# Tuning a nanobody against phosphoribosylglycinamide formyltransferase

The surface this nanobody covers on phosphoribosylglycinamide formyltransferase combines a largely hydrophobic helix face, neighbouring strands, several charged loop residues and the C-terminal tail. All structures and outcomes here come from computation rather than experiment.

Target sequence: MNIVVLISGNGSNLQAIIDACKTNKIKGTVRAVFSNKADAFGLERARQAGIATHTLIASAFDSREAYDRELIHEIDMYAPDVVVLAGFMRILSPAFVSHYAGRLLNIHPSLLPKYPGLHTHRQALENGDEEHGTSVHFVTDELDGGPVILQAKVPVFAGDSEDDITARVQTQEHAIYPLVISWFADGRLKMHENAAWLDGQRLPPQGYAADE

Starting nanobody: EVQLVESGGRLVRTGGSLRLSCAASGYTDDDFIMGWFRQAPGKEREVVAAIFWIVGSTWYADSVKGRFTISRDNAKNTVYLQMNSLKPEDTAVYYCARQKRASLFWGTVEEYDYWGQGTQVTVSS

Predicted complex (target, then binder):
């Protein structure tokens, strides 16, 4: 199982995925890490693990489409079975999404469909939510709107800062993202008809562990 | 091997409360479901509640919704069943169980691989 990971920053989810591959929790290998930022610390995590790194800077390209064509070309050199977005802060073109349809995963720091897009922790705090969380989903053309596979909830307490929420959510992300990738590597997880399927069963809209 | 030990079953009055515990050993991963089942005399074993360990999401049988709460303590490898507003029909032996690997069939007895010895709960009228 060949895995390619895309990042833009710290890469803490990437590290959790690398560690899960080392312990054979994920029956796969991270073959390469790509970033749109030369200074992303996640690139250093990859180098320290002996994983190939690549940087594609947007200003070197005439358009998003040209960028994505080159990104696809370079990713495909690693023959990925799955492409994993782990804090990749660039909107991907329909061509990119279509090329990896059914094998493109993302993690989003909200209980989707709540708070698609940016500043999810701030929105949860400002709206007085008692719960927040993170969602692993297949990527489709809709912004953060592809089929949800698994969500993890965290409590929100009075007096929490954005940093408190970030740390609490990240702890859950490091648990569930490797798990979902392991389901994919084991052949248990598939996308059909714009829905997520686990072990041949269609998952509900909020994923496997949805509350009743 | 996973071993499960229930405790806390006793005689209580109708309307009373009781908390069951299930201590577990031998956990090697977190992709599993813990469940509480019960078996009344002359009846089949039936699901009461279940919890997906890694994220803490829960499910309940309709007969106990709003009255019973399943929870976990990761540090102690322990699952709990808080039972409130107890009724005589809740009288049963309560079993803790674990699926070896989490499945969509959280309430199906045949999907559970490891079982505790059971603890008796008796609700007097």
């Amino acid at each position: 199982m060949n895995i390619v990971v895309l990042i833009s920053g710290n890469g803490s989810n990437l590290q959790a995925i690398i560690d899960a591959c080392k312990t054979n929790k994920i029956k796969g290998t991270v073959r390469a890490v790509f970033s749109n930022k030369a200074d992303a610390f996640g690139l250093e995590r990859a180098r320290q693990a002996g994983i190939a790194t690549h940087t594609l800077i947007a200003s070197a390209f005439d358009s998003r489409e040209a960028y994505d064509r080159e990104l696809i070309h370079e990713i495909d050199m690693y023959a990925p079975d799955v492409v994993v977005l782990a804090g990749f802060m660039r909107i991907l073109s329909p061509a990119f999404v279509s090329h990896y349809a059914g094998r493109l995963l993302n993690i989003h720091p909200s209980l989707l469909p709540k708070y698609p897009g940016l500043h999810t922790h701030r929105q949860a705090l400002e709206n007085g939510d008692e719960e927040h969380g993170t969602s692993v989903h297949f990527v489709t053309d809709e912004l953060d709107g592809g089929p949800v596979i698994l969500q993890a909830k965290v409590p929100v307490f009075a007096g929490d800062s954005e940093d408190d929420i970030t740390a609490r959510v990240q702890t859950q992300e490091h648990a569930i993202y490797p798990l979902v990738i392991s389901w994919f590597a084991d052949g248990r997880l598939k996308m059909h008809e714009n829905a997520a399927w686990l072990d041949g069963q269609r998952l509900p809209p909020q994923g496997y562990a949805a509350d009743e | 091997e996973v071993q499960l030990v229930e405790s806390g079953g006793r005689l209580v009055r109708t309307g009373g409360s009781l908390r069951l515990s299930c201590a577990a050993s031998g956990y090697t991963d977190d992709d599993f479901i813990m469940g509480w089942f019960r078996q009344a005399p002359g009846k089949e074993r039936e699901v009461v509640a279940a919890i997906f360990w890694i994220v803490g999401s829960t499910w309940y049988a309709d007969s106990v919704k709003g009255r019973f709460t399943i929870s976990r303590d990761n540090a102690k490898n322990t699952v709990y069943l808080q039972m409130n507003s107890l009724k005589p029909e809740d009288t049963a032996v309560y079993y803790c169980a674990r699926q070896k690997r989490a499945s969509l069939f959280w309430g199906t007895v045949e999907e559970y691989d490891y079982w505790g010895q059971g603890t008796q709960v008796t609700v007097s009228s």

Numbering runs sequentially along each chain, not by an antibody scheme. Every mutation is in the binder, and each mutant is built on the running best, initially the starting nanobody.

## CDR1 and CDR3 around target Arg188 and Tyr208

In p.Ile33Leu/p.Arg101Lys, the original isoleucine only grazes target Tyr208, while the arginine lies against target Arg188 despite their shared charge. Versus the running best, this variant is probably a far weaker binder. It has no reliable modelled pose, so contacts cannot explain the drop, and the starting design stays.

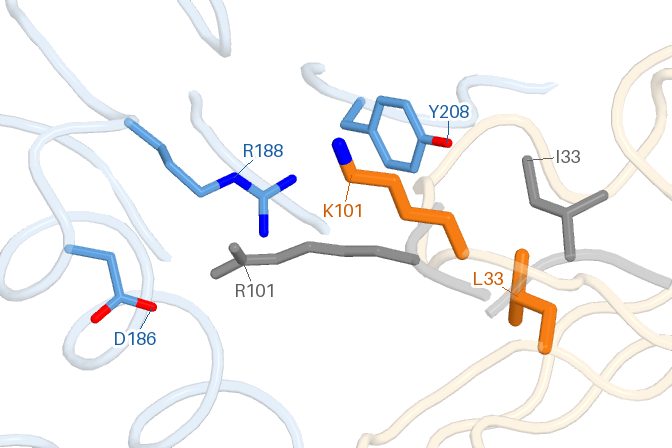
The p.Ile33Leu/p.Arg101Lys sites, with old side chains in gray, new ones in orange, and target Asp186, Arg188 and Tyr208 in blue. The close-ups each come from a single predicted structure, whose polar contacts are dashed; only those that persist from model to model count as bonds in the text.

Mutant p.Ile33Arg/p.Leu104Tyr changes the same isoleucine and a CDR3 leucine that rests on target Gln201, Leu203 and Tyr208. Engineered into the running best, the pair is predicted to roughly preserve binding, and it is not kept. Binder Arg33 hydrogen-bonds to target Tyr208, and binder Thr58 gains a backbone hydrogen bond with target Asp211. The new tyrosine loses the leucine's contact with target Tyr208, so gains and losses may cancel.

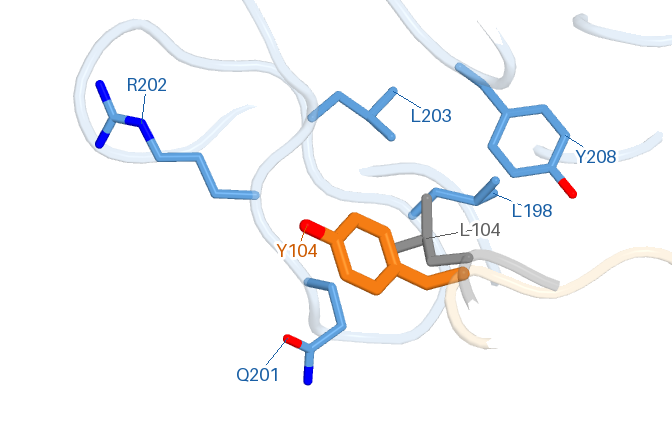
Mutation p.Leu104Tyr beside target Leu198, Gln201, Leu203 and Tyr208.

With p.Ile33Val/p.Ser103Gly, the isoleucine changes alongside a serine whose backbone hydrogen-bonds to target Tyr208. For this binder, the combination is expected to help binding, and it becomes the running best. Valine still brushes target Tyr208 and glycine keeps the hydrogen bond, while binder Trp59 loses touch with target Glu212. These contacts don't explain the gain, though glycine may let CDR3 bend with less strain.

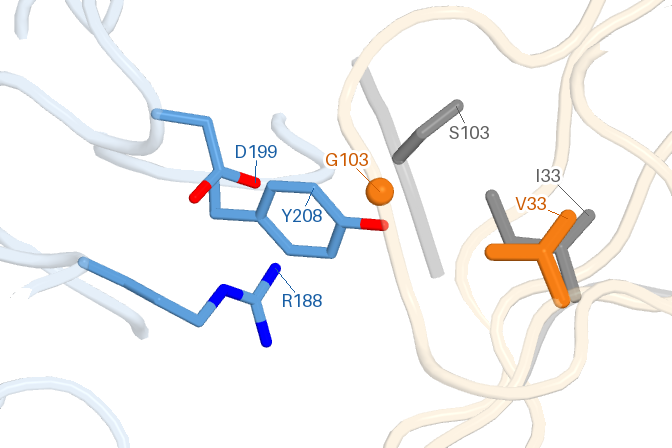
Mutations p.Ile33Val/p.Ser103Gly near target Arg188, Asp199 and Tyr208.

## The binder loops along the target's strands and helix

Mutant p.Val55Leu/p.Arg101Lys replaces a CDR2 valine sitting on target Ala152 and the arginine beside target Arg188. Relative to the running best, it makes the predicted interaction much weaker and is discarded. No dependable pose emerges. Both mutants with binder Lys101 fare badly, hinting that lysine cannot replace arginine's broad, flat guanidinium group, although neither tests it alone.

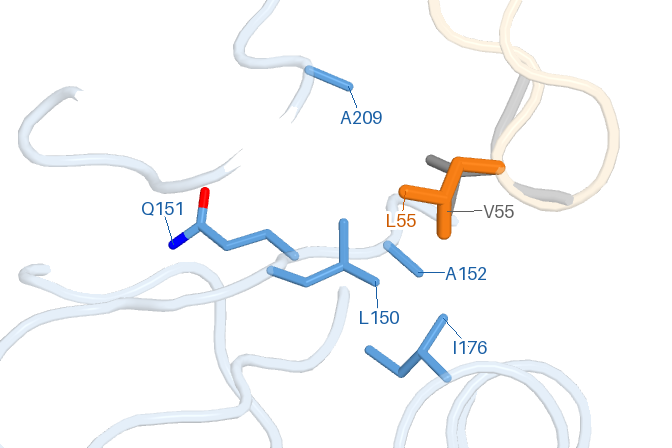
Mutation p.Val55Leu, laid onto the earlier design's pose, with target Leu150, Gln151, Ala152 and Ile176.

In p.Ser57Thr/p.Phe105Tyr, the CDR2 serine touches target Ala209 and hydrogen-bonds to its backbone, while the CDR3 phenylalanine leans on target Gln201. Versus the running best, this variant is probably the weaker binder, so it is dropped. Those contacts all survive, and the tyrosine even adds a hydrogen bond to target Gln201. The loss is unexplained, but remember that a new hydrogen bond must repay the cost of displacing water.

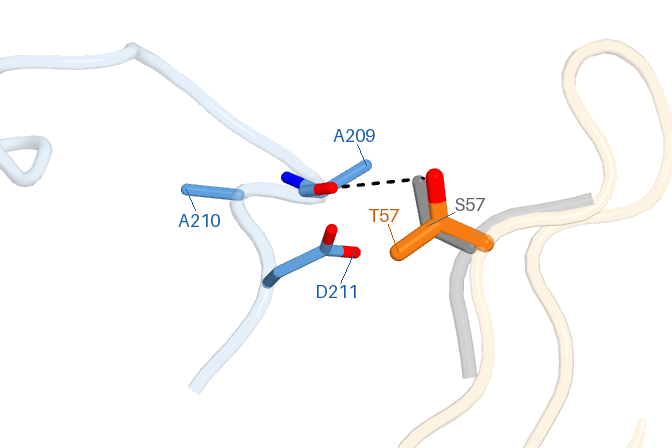
Mutation p.Ser57Thr next to target Ala209, Ala210 and Asp211.

Mutant p.Phe52Leu/p.Ile54Arg alters two hydrophobic CDR2 residues: the phenylalanine contacts target Leu150, Tyr208 and Ala209, and the isoleucine covers target Ala175 and Leu179 on the helix. Built into the running best, the pair is predicted to loosen binding greatly and is rejected. The nanobody cannot be placed with confidence. Shrinking the ring could leave a gap, and arginine would bring charge onto a nonpolar patch.

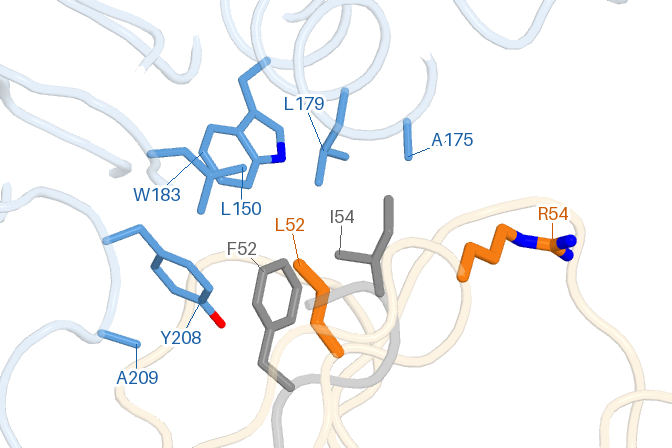
Mutations p.Phe52Leu/p.Ile54Arg among target Leu150, Ala175, Leu179 and Tyr208.

In p.Phe52Leu/p.Leu104Arg, that phenylalanine changes with the CDR3 leucine, which now touches target Leu198, Gln201 and Tyr208. For this binder, the pair is expected to hinder binding severely, and the running best stands. Again the pose is uncertain. The shared loss of the aromatic ring is a plausible cause, though the arginine may contribute.

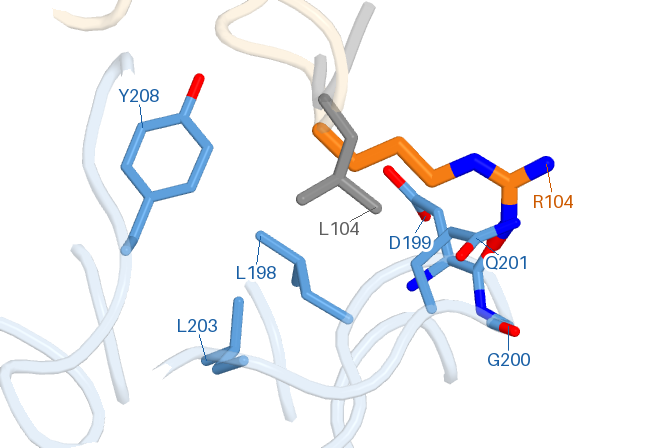
Mutation p.Leu104Arg with target Leu198, Asp199, Gln201 and Tyr208.

Mutant p.Asp31Pro/p.Arg101Leu swaps out a CDR1 aspartate touching target Leu179 and the arginine against target Arg188. Relative to the running best, it makes the computed interaction far weaker and is set aside, with no convincing pose. Any relief of charge repulsion seems insufficient: proline could distort CDR1, and leucine lacks arginine's reach and polarity.

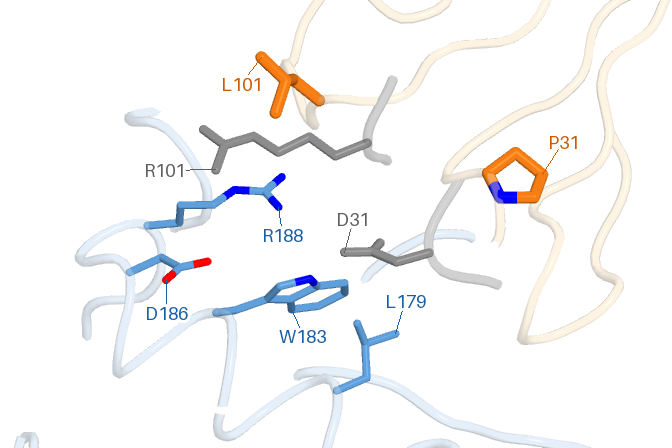
Mutations p.Asp31Pro/p.Arg101Leu, laid onto the earlier design's pose, with target Leu179, Trp183, Asp186 and Arg188.

## The target's C-terminal tail and neighbouring loops

In p.Phe105Arg/p.Thr108Arg, both sites are in CDR3: the phenylalanine rests on target Gln201 and the threonine has no consistent target partner. Versus the running best, this variant is probably the stronger binder, and both mutations are carried forward.

Binder Arg105 only skims target Gln201 and Asp211, and binder Arg108 makes no lasting contact, but the grip on the tail changes. Binder Trp59 and Trp106 now meet target Ala210, and binder Leu104 pairs backbone to backbone with target Asp211, while binder Phe52 and Ser57 release target Ala209. The added positive charge may attract the acidic tail, though neither arginine can be credited alone.

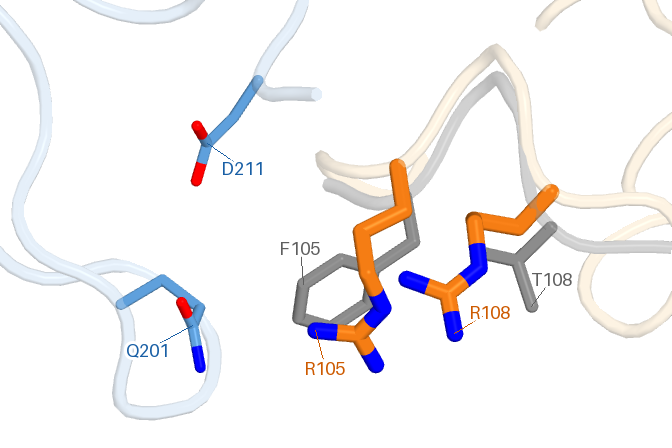
Mutations p.Phe105Arg/p.Thr108Arg with target Gln201 and Asp211.

Mutant p.Asp31Val/p.Arg101Glu replaces the aspartate, now touching target Leu179 and hydrogen-bonded to target Trp183, and the arginine beside target Arg188. Introduced into the running best, the pair is predicted to loosen binding sharply and is not retained. There is no trustworthy pose. Glutamate looks complementary to the target's arginine, but losing the original packing or the aspartate's hydrogen bond may outweigh that attraction.

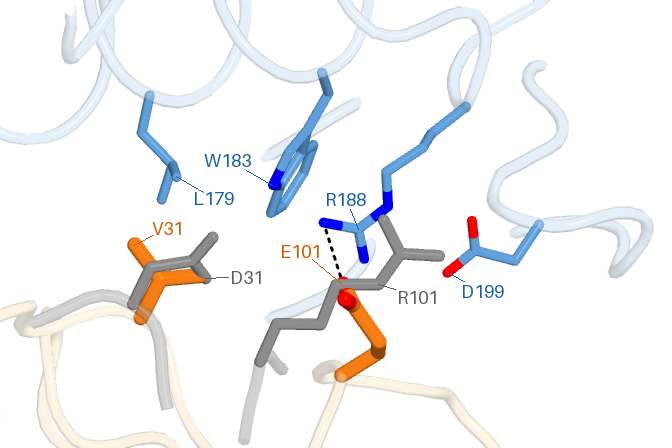
Mutations p.Asp31Val/p.Arg101Glu near target Leu179, Trp183, Arg188 and Asp199.

In p.Val33Ile/p.Leu104Ile, the valine lightly touches target Tyr208, while the leucine contacts target Gln201, Leu203 and Tyr208 and makes the backbone bond with target Asp211. For this binder, the pair is expected to hinder binding and is dropped. Binder Ile33 still only grazes the tyrosine. Binder Ile104 trades target Leu203 for Leu198 and loses the backbone bond, perhaps because branching near the backbone alters the loop.

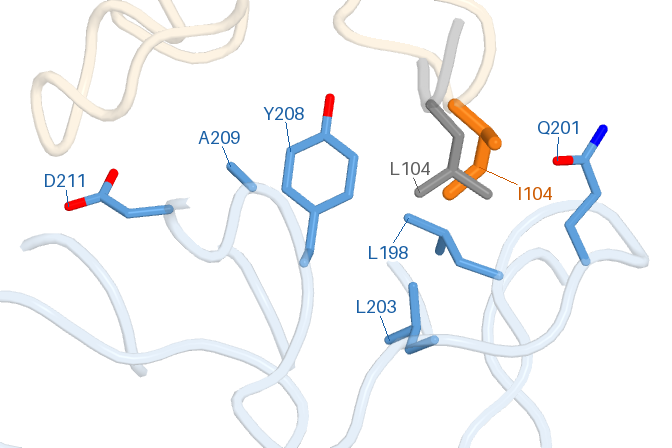
Mutation p.Leu104Ile among target Leu198, Gln201, Leu203, Tyr208 and Asp211.

Mutant p.Leu104Ile/p.Arg105Phe changes the same leucine and the arginine skimming target Gln201 and Asp211. Relative to the running best, it makes the predicted interaction neither clearly stronger nor weaker, and it is not adopted. The isoleucine behaves as before, and phenylalanine returns to target Gln201. Binder Ser57 and Ala102 pick up target Ala209 and Tyr208 respectively, while binder Trp59 leaves target Ala210. This new packing may offset the missing backbone bond.

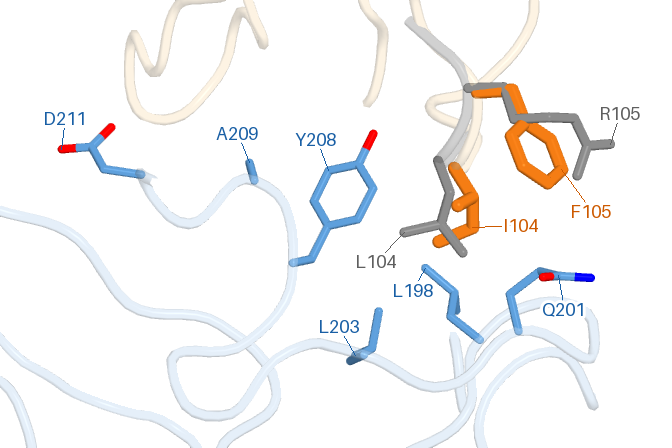
Mutations p.Leu104Ile/p.Arg105Phe with target Leu198, Gln201, Tyr208 and Asp211.

## CDR1 and CDR2 from helix to tail

In p.Asp31Phe/p.Trp59His, the aspartate engages target Leu179 and Trp183, and the CDR2 tryptophan lies across target Ala210 and Glu212. Versus the running best, this variant is probably a much weaker binder and is discarded. Its pose is unresolved. Phenylalanine cannot supply the aspartate's hydrogen bond and histidine offers the tail less surface, so either could be responsible.

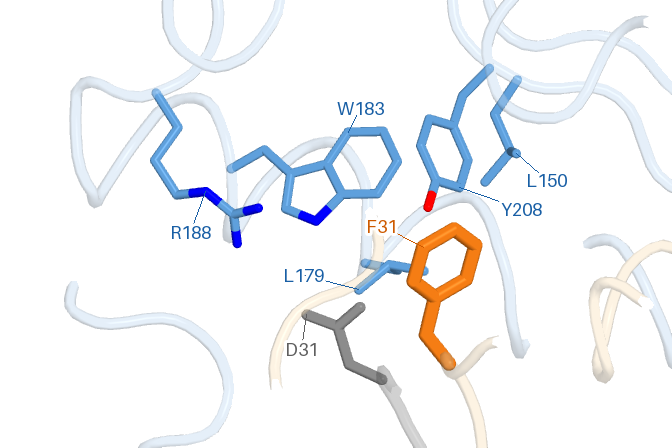
Mutation p.Asp31Phe beside target Leu179, Trp183 and Arg188.

Mutant p.Val55Asn/p.Trp59Ile changes that tryptophan along with the valine on target Ala152. Engineered into the running best, the pair is predicted to loosen binding greatly and is rejected. Asparagine keeps the valine's contact and adds a hydrogen bond to the backbone of target Gln151, while isoleucine holds target Ala210 but not Glu212. Partly burying a polar amide or losing the broad indole ring may cost more than the bond returns.

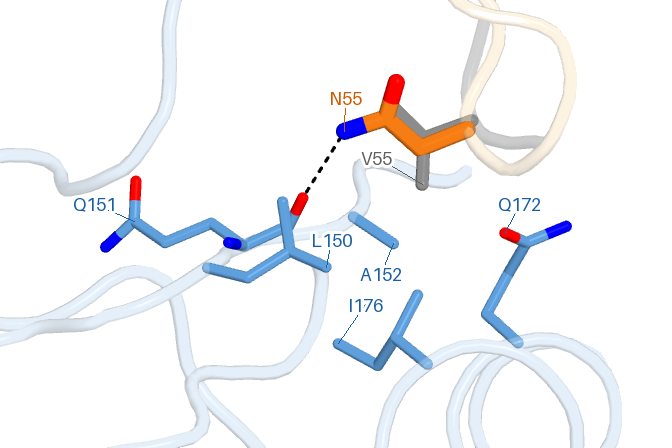
Mutation p.Val55Asn near target Leu150, Gln151, Ala152 and Gln172.

In p.Val33Met/p.Ile54Tyr, the valine brushes target Tyr208 and the isoleucine sits on target Ala175 and Leu179. For this binder, the combination is expected to hinder binding badly, so the running best stays. No credible pose is available to inspect. Both new side chains are longer, and crowding against the helix would also fit the earlier result with binder Arg54.

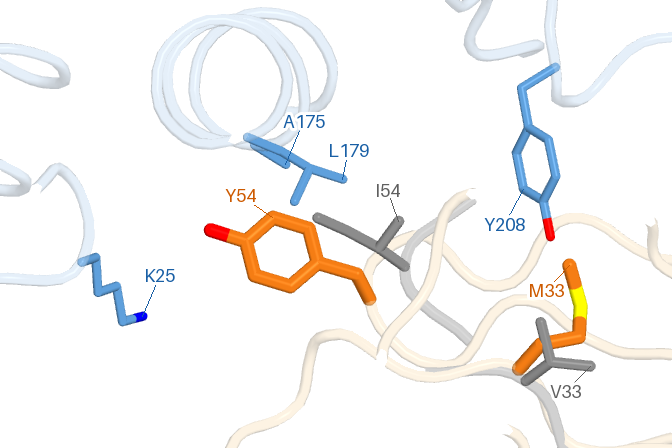
Mutations p.Val33Met/p.Ile54Tyr with target Lys25, Ala175, Leu179 and Tyr208.

## CDR2 and CDR3 around the target's strands and Tyr208

Mutant p.Phe52Leu/p.Leu104Ile replaces the ring bridging target Leu150 and Tyr208, plus the leucine engaging target Gln201, Leu203, Tyr208 and Asp211. Relative to the running best, it makes the modelled interaction far weaker and is dropped. The nanobody shifts: binder Leu52 misses target Leu150, binder Ile104 keeps only target Gln201 and Tyr208, and binder Trp106 leaves target Ala210. Since the other p.Leu104Ile mutants suffer less, the missing ring is the likelier cause.

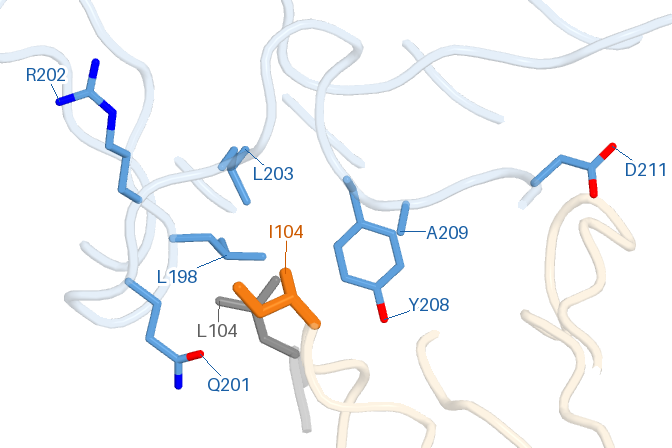
Mutation p.Leu104Ile beside target Gln201, Leu203, Tyr208 and Asp211.

In p.Val55Ile/p.Leu104Lys, the same leucine changes together with the valine on target Ala152. Versus the running best, this variant is probably the stronger binder, and it takes over. Binder Ile55 reaches target Gln172 as well as Ala152, while binder Lys104 exchanges the leucine's contacts for a backbone hydrogen bond to target Tyr208.

Elsewhere, binder Trp59 hydrogen-bonds to the backbone of target Asp211, binder Arg101 forms a salt bridge with target Asp199, and binder Ala102 settles against target Tyr208. Unlike leucine or asparagine, isoleucine extends valine while keeping its beta-branched shape, and lysine may suit the acidic surroundings. Their contributions cannot be separated.

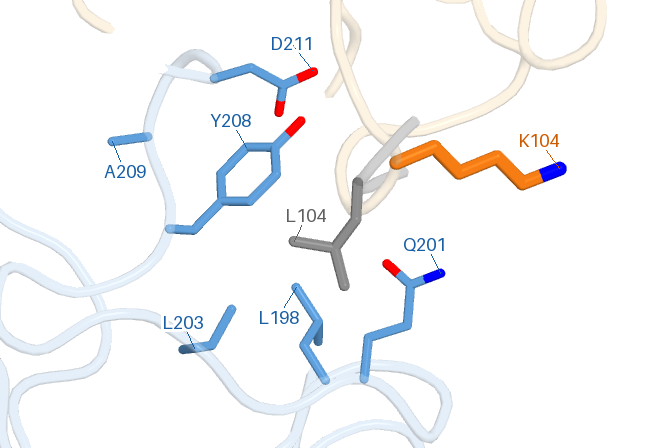
Mutation p.Leu104Lys among target Leu198, Gln201, Leu203, Tyr208 and Asp211.

## The whole interface

The best design overall is p.Ile33Val/p.Val55Ile/p.Ser103Gly/p.Leu104Lys/p.Phe105Arg/p.Thr108Arg. It is predicted to bind far better than the starting nanobody, with a confidently modelled interface.

Final sequence: EVQLVESGGRLVRTGGSLRLSCAASGYTDDDFVMGWFRQAPGKEREVVAAIFWIIGSTWYADSVKGRFTISRDNAKNTVYLQMNSLKPEDTAVYYCARQKRAGKRWGRVEEYDYWGQGTQVTVSS

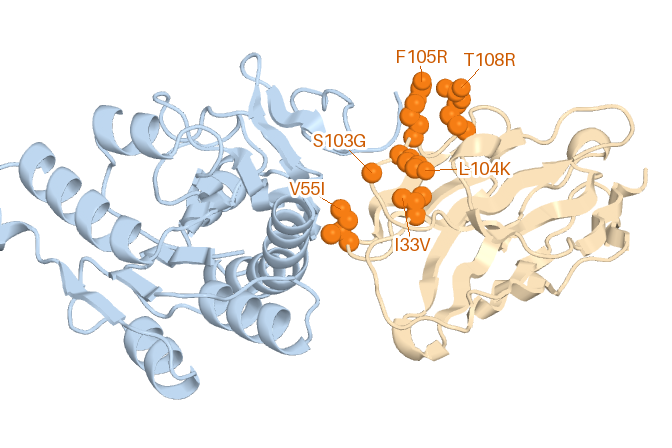
The whole final complex, with the target in pale blue, the binder in pale orange and side chains that differ from the start as orange spheres.

The predictions favor a hydrophobic centre with charged partners around it. In the binder's CDR2, that means aromatic Phe52 against target Leu150 and Tyr208, beta-branched Ile54 and Ile55 over the helix and strand, and broad Trp59 on the tail. In CDR1, they favor keeping the acids: binder Asp30 pairs with target Lys25, and binder Asp31 with target Trp183 and Arg188. Nearby, a small valine suffices at binder position 33.

In CDR3, they favor binder Arg101 between target Arg188 and Asp199, a compact Ala102 and Gly103, and positive charge at binder positions 104, 105 and 108, though those charges all arrive in paired mutations. In the final model, binder Arg105 forms a salt bridge with target Asp211, while binder Trp106 hydrogen-bonds to target Tyr208 and covers the tail through Ala210.

The predictions argue against replacing binder Asp31, Phe52, Ile54, Trp59 or Arg101, since every mutant that does so fares far worse, albeit always with a second mutation present. They also favor preserving the fit at those positions over chasing an extra hydrogen bond or removing an apparent charge clash.